Researcher: The surface in question belongs to an HMA domain-containing protein from Pooideae. The binder covers a lysine-rich helix face, the loop after it and the start of the next strand. I have two sequences to begin from.

Target: MAVVELKVGMHCDRCIKSIKKAIKTIDDMESYQLEKETNKVTVTGNITPEEVVKALQKIGKTVTYWGED

Starting binder, 76 residues: SKYRIIKRAIKRLLRMAPKDSTKTRNLLKIALHDAEEGEDFDTIILVLTKAAKSASPRLRRAINRTIRLVKALKAA

Here is the predicted structure of the unmutated complex.
């Protein structure tokens, strides 16, 4: 069980919808939370950070680990 | 509407799910929210399938029946 925290730009409803869809493609995702005000994506499950980053990069998102400004 | 039928079915699943089945309940809540937002049926089916994998046998059978319902509504 891991908690992956990422910074991902979420400035419009379409962006948010695509991020949600990408997260749902991760096989062992258990839950997620999007925090629009801070551009924070949290994904919980039997997952790796690399899986989540790859899923978001596949839809064209620039992704950094939370706290790595 | 088709989404009303789907939402009602998922709410029934949540009532069946034990309160301590956190993973299954979280996934069912995601599916319910997807139905509330008018998400495409394939996405709803994907999330329900994940919920079924983590469910007890009795709940898994009920989730699978709901998946068949969503597939039938998609085809209609």
């Amino acid at each position: 069980m891991a908690v992956v925290e990422l910074k991902v730009g979420m400035h419009c409803d379409r962006c948010i919808k695509s991020i949600k869809k990408a997260i749902k493609t991760i096989d062992d995702m258990e839950s997620y939370q999007l925090e629009k005000e801070t551009n924070k994506v949290t994904v919980t499950g039997n997952i790796t950070p690399e899986e989540v980053v790859k899923a978001l990069q596949k839809i064209g998102k620039t992704v950094t680990y939370w706290g790595e400004d | 509407s088709k989404y009303r039928i789907i939402k009602r079915a998922i709410k029934r699943l949540l009532r069946m799910a034990p309160k301590d089945s956190t993973k299954t309940r979280n996934l069912l809540k995601i599916a319910l929210h997807d139905a509330e937002e008018g998400e495409d049926f394939d996405t709803i089916i994907l999330v329900l399938t994940k919920a079924a994998k983590s469910a007890s046998p009795r709940l898994r059978r009920a989730i699978n029946r709901t998946i068949r319902l969503v597939k039938a509504l998609k085809a209609a």

Modeller: One caution first: the structures and the binding outcomes here are all computed from predicted interfaces, and nobody has measured them. In the starting model, the binder's helix 2 lies over the target's loop and strand, with K23 and L27 on target E30, N26 on S31, and I30 on M29 and Y32. Binder acids D34, E37 and E39 pair with target lysines K24, K20 and K21. On helix 3, T43, L46 and V47 sit against target K24, and the side chain of K50 hydrogen-bonds to the backbone of target K24, I26 and D27.

Researcher: Step 1 has two swaps, L to M at position 27 on helix 2 and L to M at position 46 on helix 3. Are they bad news for the binding?

Modeller: Yes, the prediction is that they are: the pair comes out worse than the parent, which stays as it was. M27 touches target M29 as well as E30, and M46 still rests on K24. But K50 loses its hydrogen bonds to the backbone of K24 and I26, gaining a salt bridge with D27, and N26 trades its packing on S31 for a hydrogen bond to the backbone of E30. The disturbed K50 contacts may be the cost, though the two swaps can't be separated.

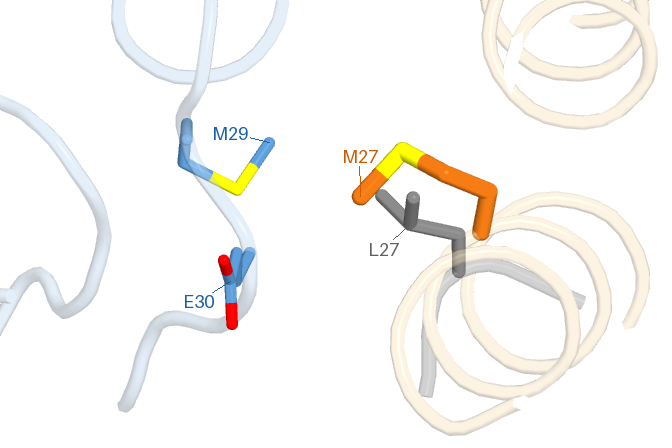
L to M at position 27 of the binder, with the old side chain gray, the new one orange and the target's M29 and E30 blue. These views use one predicted model apiece and draw its polar contacts as dashes; the text counts only contacts that most of the models share.

Researcher: Step 2 puts E to K at position 39, in the loop between helices 2 and 3, together with K to R at position 50 on helix 3. How would the binder fare against the parent?

Modeller: Likely far worse, so the parent is kept. E39 had a salt bridge with target K21, and K50 held the backbone of K24, I26 and D27. With both swaps, the predicted complex is too uncertain to read contacts from. A positive K39 facing a lysine-rich surface should be repelled, which may be part of it, but R50 could matter just as much.

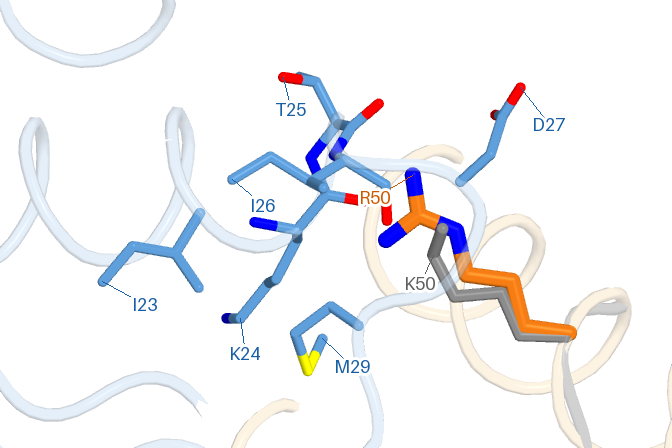
K to R at position 50, laid onto the parent's pose, with the target's I23, K24, T25, I26, D27 and M29.

Researcher: Step 3 is H to D at position 33 on helix 2. Better binder, worse binder, or equivalent?

Modeller: Better binder, by prediction, so D33 is carried forward into the new parent. The contacts don't really explain it: H33 only grazed target K20, and D33 makes no lasting contact with the target at all. A negative charge near so many target lysines could help from a distance, but that is an inference.

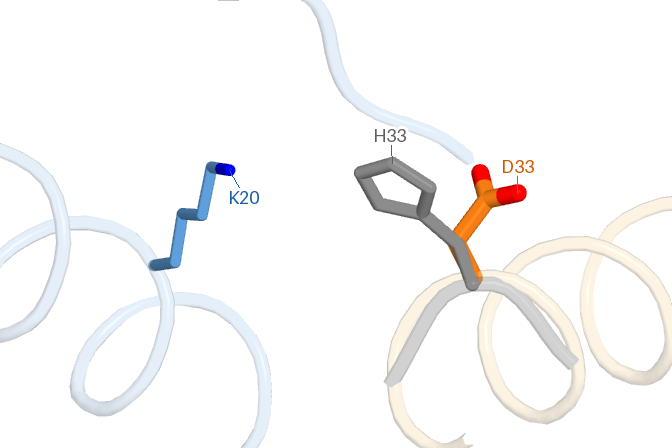
H to D at position 33, with the target's K20.

Researcher: For step 4 I'm planning two swaps, E to W at position 39 in the loop and T to W at position 43 on helix 3. What happens to binding?

Modeller: Predicted binding increases, and by a large margin, so both tryptophans join the parent. W39 gives up E39's salt bridge with target K21 and spreads over K17, K20, K21 and K24. W43 reaches K21, K24 and T25, where T43 met only K24. The binder's D40 also loses a salt bridge with K21. Large aromatic rings can lie against the long carbon chains of lysines, which probably outweighs the lost charge pairs. The step doesn't say which tryptophan matters more.

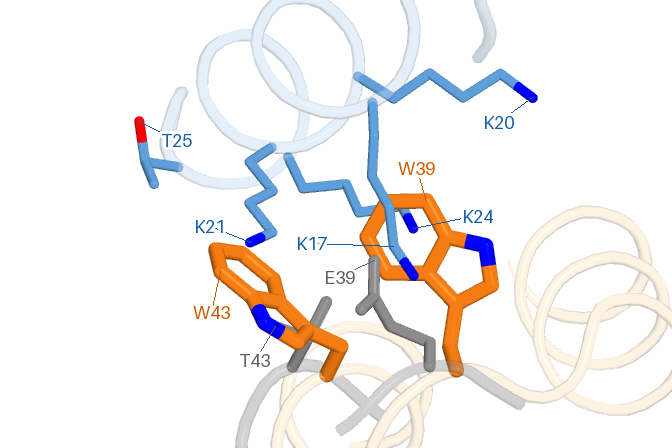
E to W at position 39 and T to W at position 43, with the target's K17, K20, K21, K24 and T25.

Researcher: Step 5 swaps W to E at position 39, leaving W43 alone. Would it be worth keeping?

Modeller: No, predicted binding declines sharply with it, and W39 stays. E39 recovers the salt bridge with target K21 but loses the broad contact with K17, K20, K21 and K24. With W43 present in both versions, this isolates position 39: tryptophan is strongly favored there over glutamate. One charge pair seems to be worth less than the wide aromatic contact.

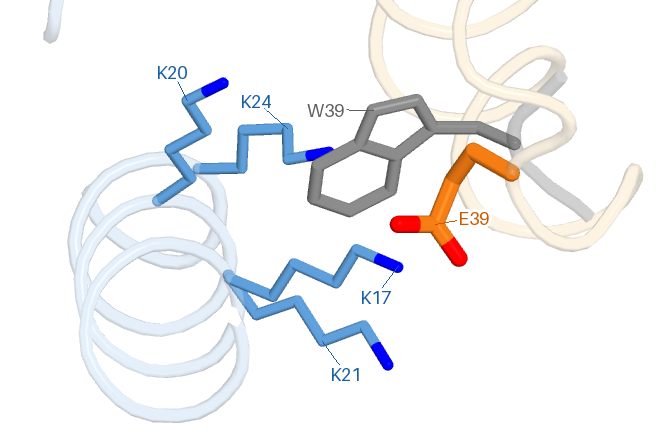
W to E at position 39, with the target's K17, K20, K21 and K24.

Researcher: Step 6 is K to L at position 50 on helix 3. Is that bad news for binding?

Modeller: Yes, very bad news in the prediction, and the parent stands. K50's side chain bonds to the backbone of target K24, I26 and D27. Leucine can't form hydrogen bonds through its side chain, so those polar groups probably go unsatisfied. The model of the variant is too unsure to show what replaces them.

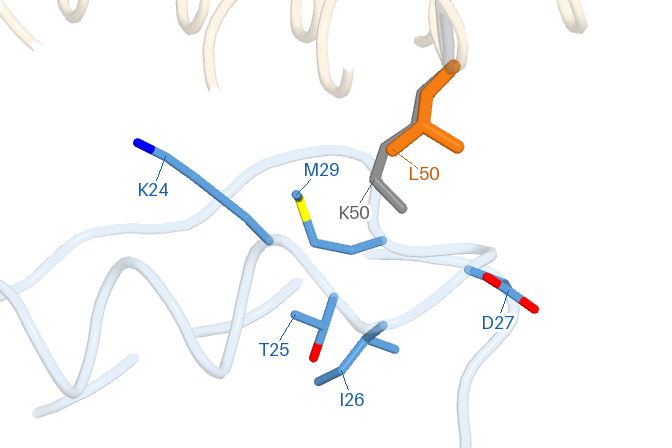
K to L at position 50, laid onto the parent's pose, with the target's K24, T25, I26, D27 and M29.

Researcher: In step 7, were the binder to carry I to Q at position 30 and E to R at position 37, both on helix 2, how would it compare with the parent?

Modeller: Likely far worse, so neither is adopted. I30 packs against target M29 and Y32, and E37 pairs with K20. The swaps put a polar side chain in the greasy spot and a positive one beside a lysine, and either could hurt. They were only tried together, and no dependable contacts are predicted for the variant.

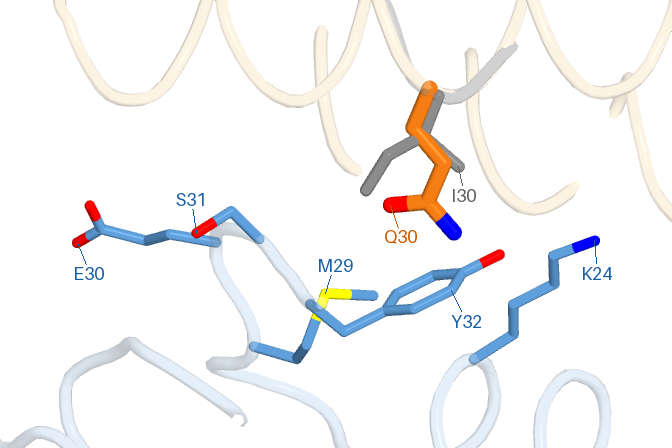
I to Q at position 30, laid onto the parent's pose, with the target's K24, M29, E30, S31 and Y32.

Researcher: Step 8 pairs L to K at position 46 with K to R at position 50, both on helix 3. Better, worse, or equivalent?

Modeller: A much worse binder, by prediction, and the parent is unchanged. L46 rested on target K24, while K46 finds no stable partner, plausibly because like charges repel. R50 keeps a hydrogen bond to the backbone of K24 but not those to I26 and D27. Nearby, L27 loses M29 and V47 loses K24. The blame can't be divided between the swaps.

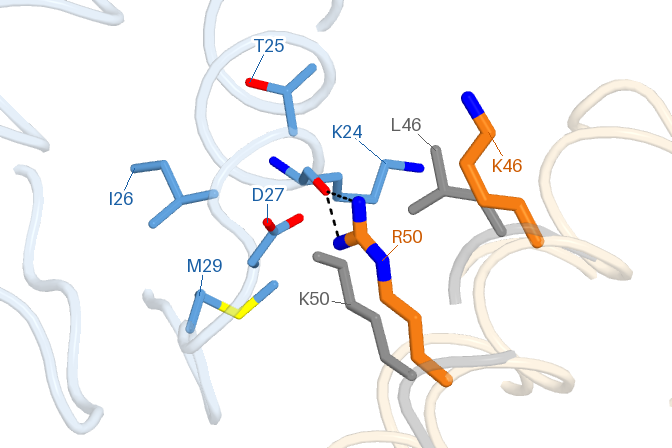
L to K at position 46 and K to R at position 50, with the target's K24, T25, I26, D27 and M29.

Researcher: For step 9 I'm planning L to M at position 46 and V to I at position 47, neighbors on helix 3. What happens to binding?

Modeller: Predicted binding stays put, and the parent is kept as it is. M46 and I47 both still pack on target K24, as L46 and V47 did. The only listed loss is L27's contact with M29. All four side chains are greasy and not far apart in size, which probably explains the small effect.

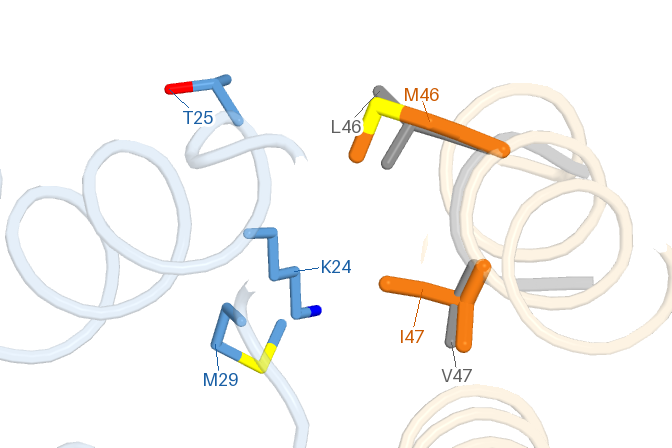
L to M at position 46 and V to I at position 47, with the target's K24, T25 and M29.

Researcher: Step 10 is W to D at position 43 on helix 3. If adopted, would it be worth keeping?

Modeller: No, predicted binding falls a long way, and W43 remains. D43 forms a salt bridge with target K21, but the packing over K21, K24 and T25 is gone. As at position 39, an acid finds a lysine and still seems a poor substitute for a broad ring.

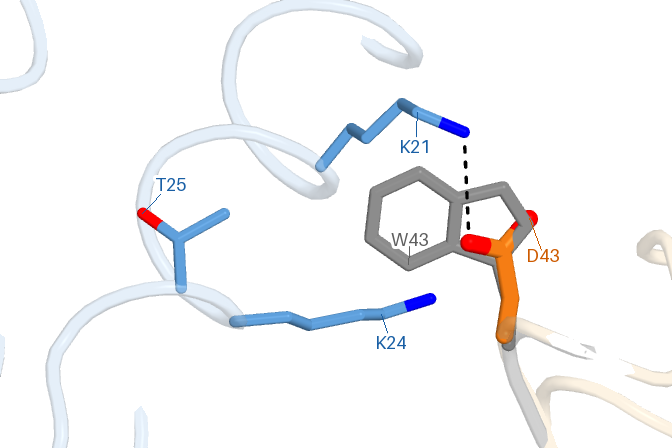
W to D at position 43, with the target's K21, K24 and T25.

Researcher: Step 11 makes both tryptophans acidic: W to D at position 39 and W to D at position 43. Bad news?

Modeller: Yes, the prediction is far worse than the parent, which carries on. D39 pairs with target K24 and D43 still touches K21, but contact with K17, K20 and T25 disappears. The likely reason is that short acids cover much less of this surface than tryptophans do.

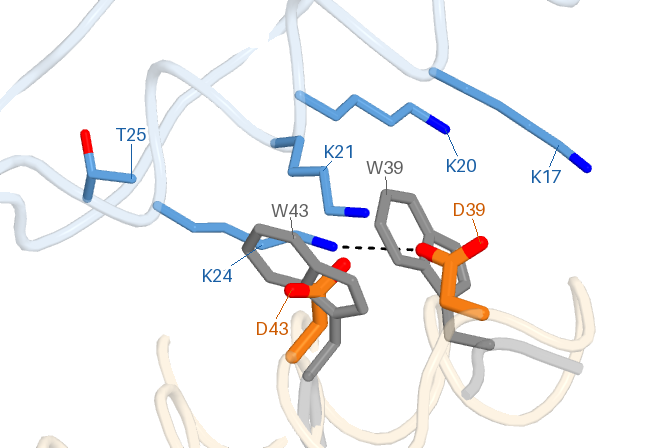
W to D at positions 39 and 43, with the target's K17, K20, K21, K24 and T25.

Researcher: Step 12 turns to helix 2, with K to N at position 23. How would it fare against the parent?

Modeller: Likely far worse, so K23 stays. N23 still packs on target E30 and even adds a hydrogen bond to it. K50 gains packing on K24, while I30 loses M29. Those contacts don't account for so large a drop. Losing a positive charge beside the acidic E30 may contribute.

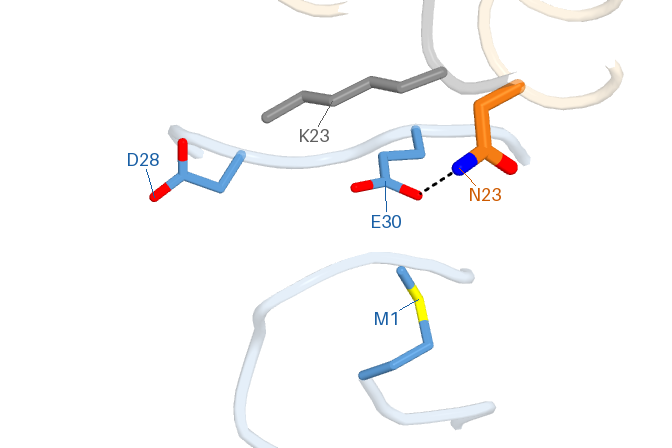
K to N at position 23, with the target's M1, D28 and E30.

Researcher: Step 13 tries K to Y at the same position, 23. Better, worse, or equivalent?

Modeller: Again a far worse binder in the prediction, and the parent holds. Tyrosine is large and aromatic, but like asparagine it lacks lysine's positive charge, so the same inference about target E30 fits. The variant's own contacts can't be read with any confidence.

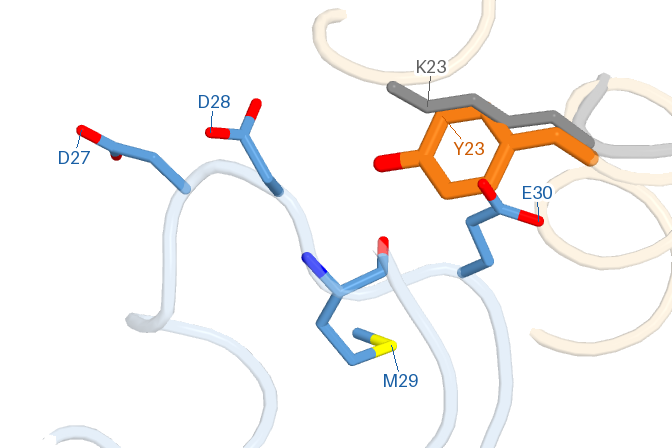
K to Y at position 23, laid onto the parent's pose, with the target's D27, D28, M29 and E30.

Researcher: I'm planning D to N at position 34 on helix 2 with K to R at position 50 on helix 3 for step 14. What happens to binding?

Modeller: Predicted binding decreases greatly, and both swaps are dropped. D34 has a salt bridge with target K24, which a neutral asparagine can't keep. K50's bonds to the backbone of K24, I26 and D27 are also put at risk. The variant's pose is too doubtful to show which change does the damage.

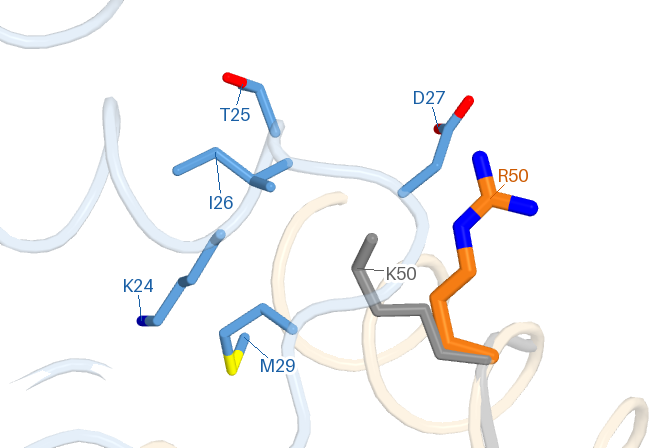
K to R at position 50, laid onto the parent's pose, with the target's K24, T25, I26, D27 and M29.

Researcher: Step 15 combines L to N at position 27 on helix 2 with K to Q at position 50 on helix 3. Worth keeping?

Modeller: No, binding is predicted to decline steeply, and the parent stays. L27 now packs on target M29 and E30, and a small polar asparagine would likely fill that spot poorly. Glutamine is shorter than lysine and uncharged, so K50's role may suffer too. With no trustworthy pose, the two effects remain tangled.

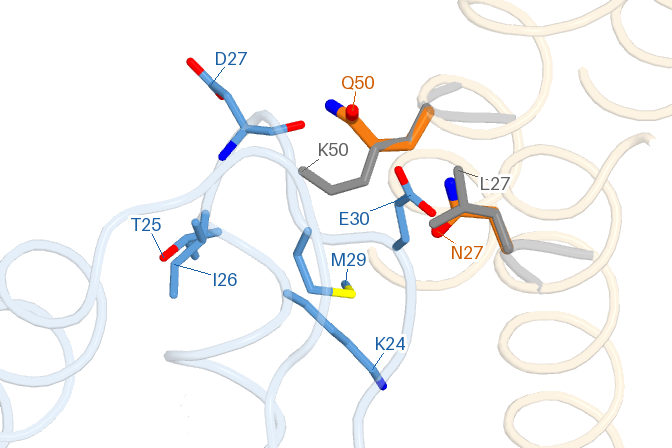
L to N at position 27 and K to Q at position 50, laid onto the parent's pose, with the target's K24, T25, I26, D27, M29 and E30.

Researcher: Step 16 is W to D at position 39 in the loop, on its own. Bad news for binding?

Modeller: Yes, a large predicted loss, so W39 is kept. The parent's tryptophan covers target K17, K20, K21 and K24, and aspartate is too small to do the same. This time the model gives no reliable contacts for D39.

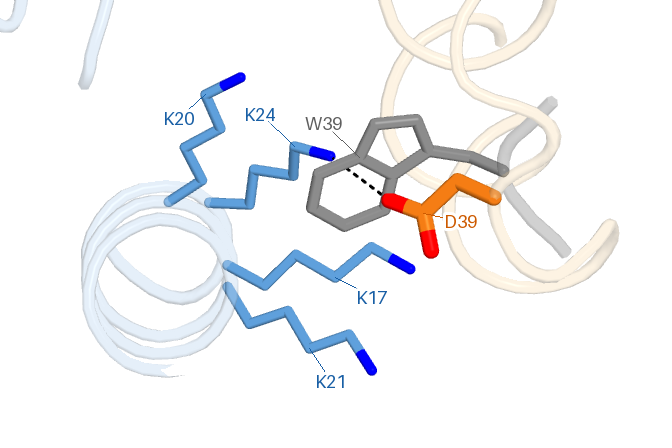
W to D at position 39, with the target's K17, K20, K21 and K24.

Researcher: Step 17 returns to helix 3, with K to E at position 50. How would it fare relative to the parent?

Modeller: Likely far worse, and K50 stays. Glutamate reverses the charge where lysine bonds to the backbone of target K24, I26 and D27, and it would sit near the acidic D27. That probably disfavors it, although the predicted pose is too vague to confirm this.

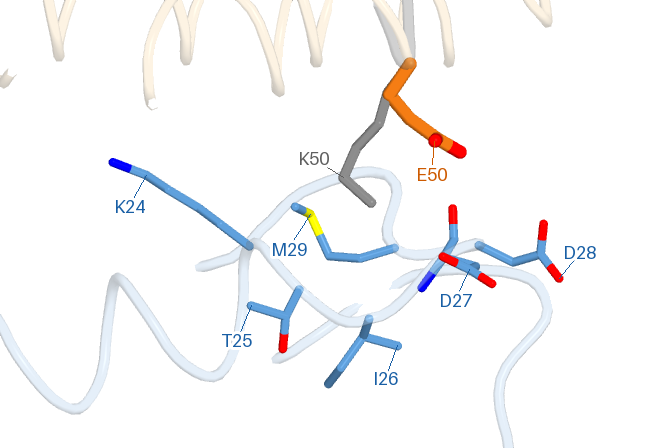
K to E at position 50, laid onto the parent's pose, with the target's K24, T25, I26, D27, D28 and M29.

Researcher: Step 18 is L to Q at position 27 on helix 2, alone. Better, worse, or equivalent?

Modeller: A worse binder, by prediction, though the drop is smaller than most here. The parent is retained. Q27 replaces L27's packing on target M29 and E30 with hydrogen bonds to their backbone, and N26 picks up packing on E30. The new bonds apparently don't repay the lost greasy contact.

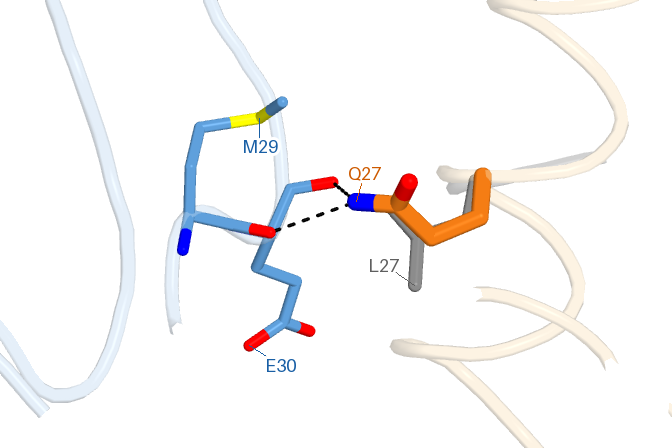
L to Q at position 27, with the target's M29 and E30.

Researcher: For step 19 I'm planning W to Q at position 43 with K to H at position 50, both on helix 3. What happens to binding?

Modeller: Predicted binding drops far below the parent, so neither swap is taken. Glutamine lacks the ring that covers target K21, K24 and T25, and histidine is shorter than the lysine that reaches the backbone of K24, I26 and D27. Either might be responsible, and the variant's contacts are unresolved.

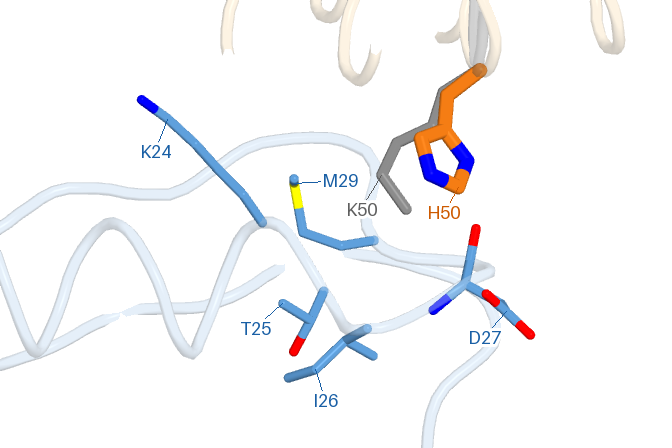
K to H at position 50, laid onto the parent's pose, with the target's K24, T25, I26, D27 and M29.

Researcher: Which design is the overall best, then?

Modeller: It is the parent from step 4, the start plus H to D at position 33, E to W at position 39 and T to W at position 43. It is predicted to bind far better than the start.

Final binder: SKYRIIKRAIKRLLRMAPKDSTKTRNLLKIALDDAEEGWDFDWIILVLTKAAKSASPRLRRAINRTIRLVKALKAA

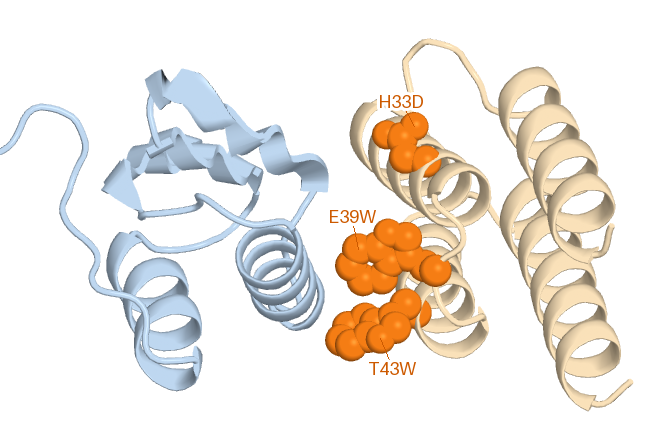
The whole final complex, with the target pale blue, the binder pale orange and the side chains that differ from the start as orange spheres.

Researcher: What does this target want from a binder?

Modeller: The predictions favor broad aromatic cover over its lysine-rich helix. W39 is the clearest case: glutamate and aspartate each fall far short of it when swapped in alone. W43 is strongly favored over aspartate, but it was never compared alone with the original threonine. A salt bridge to a lysine doesn't make up for losing either ring.

Position 50 wants lysine, whose side chain holds the backbone of target K24, I26 and D27. Leucine and glutamate fail there on their own. Arginine, glutamine and histidine appear only in failing pairs, so the case against them is less certain, but keeping a positive charge is evidently no guarantee.

On helix 2, keep K23 beside target E30, since both neutral replacements do badly. Keep position 27 greasy: glutamine alone is worse, and leucine is the safest choice because methionine was tried only in a losing pair. I30, D34 and E37 look sensible against M29 and Y32, K24, and K20, but their swaps were never isolated. Aspartate at position 33 is favored for reasons the contacts don't show.

Positions 46 and 47 seem to tolerate modest greasy changes against K24. What to avoid is extra positive charge facing the target's lysines, a caution that rests on paired swaps and simple charge repulsion.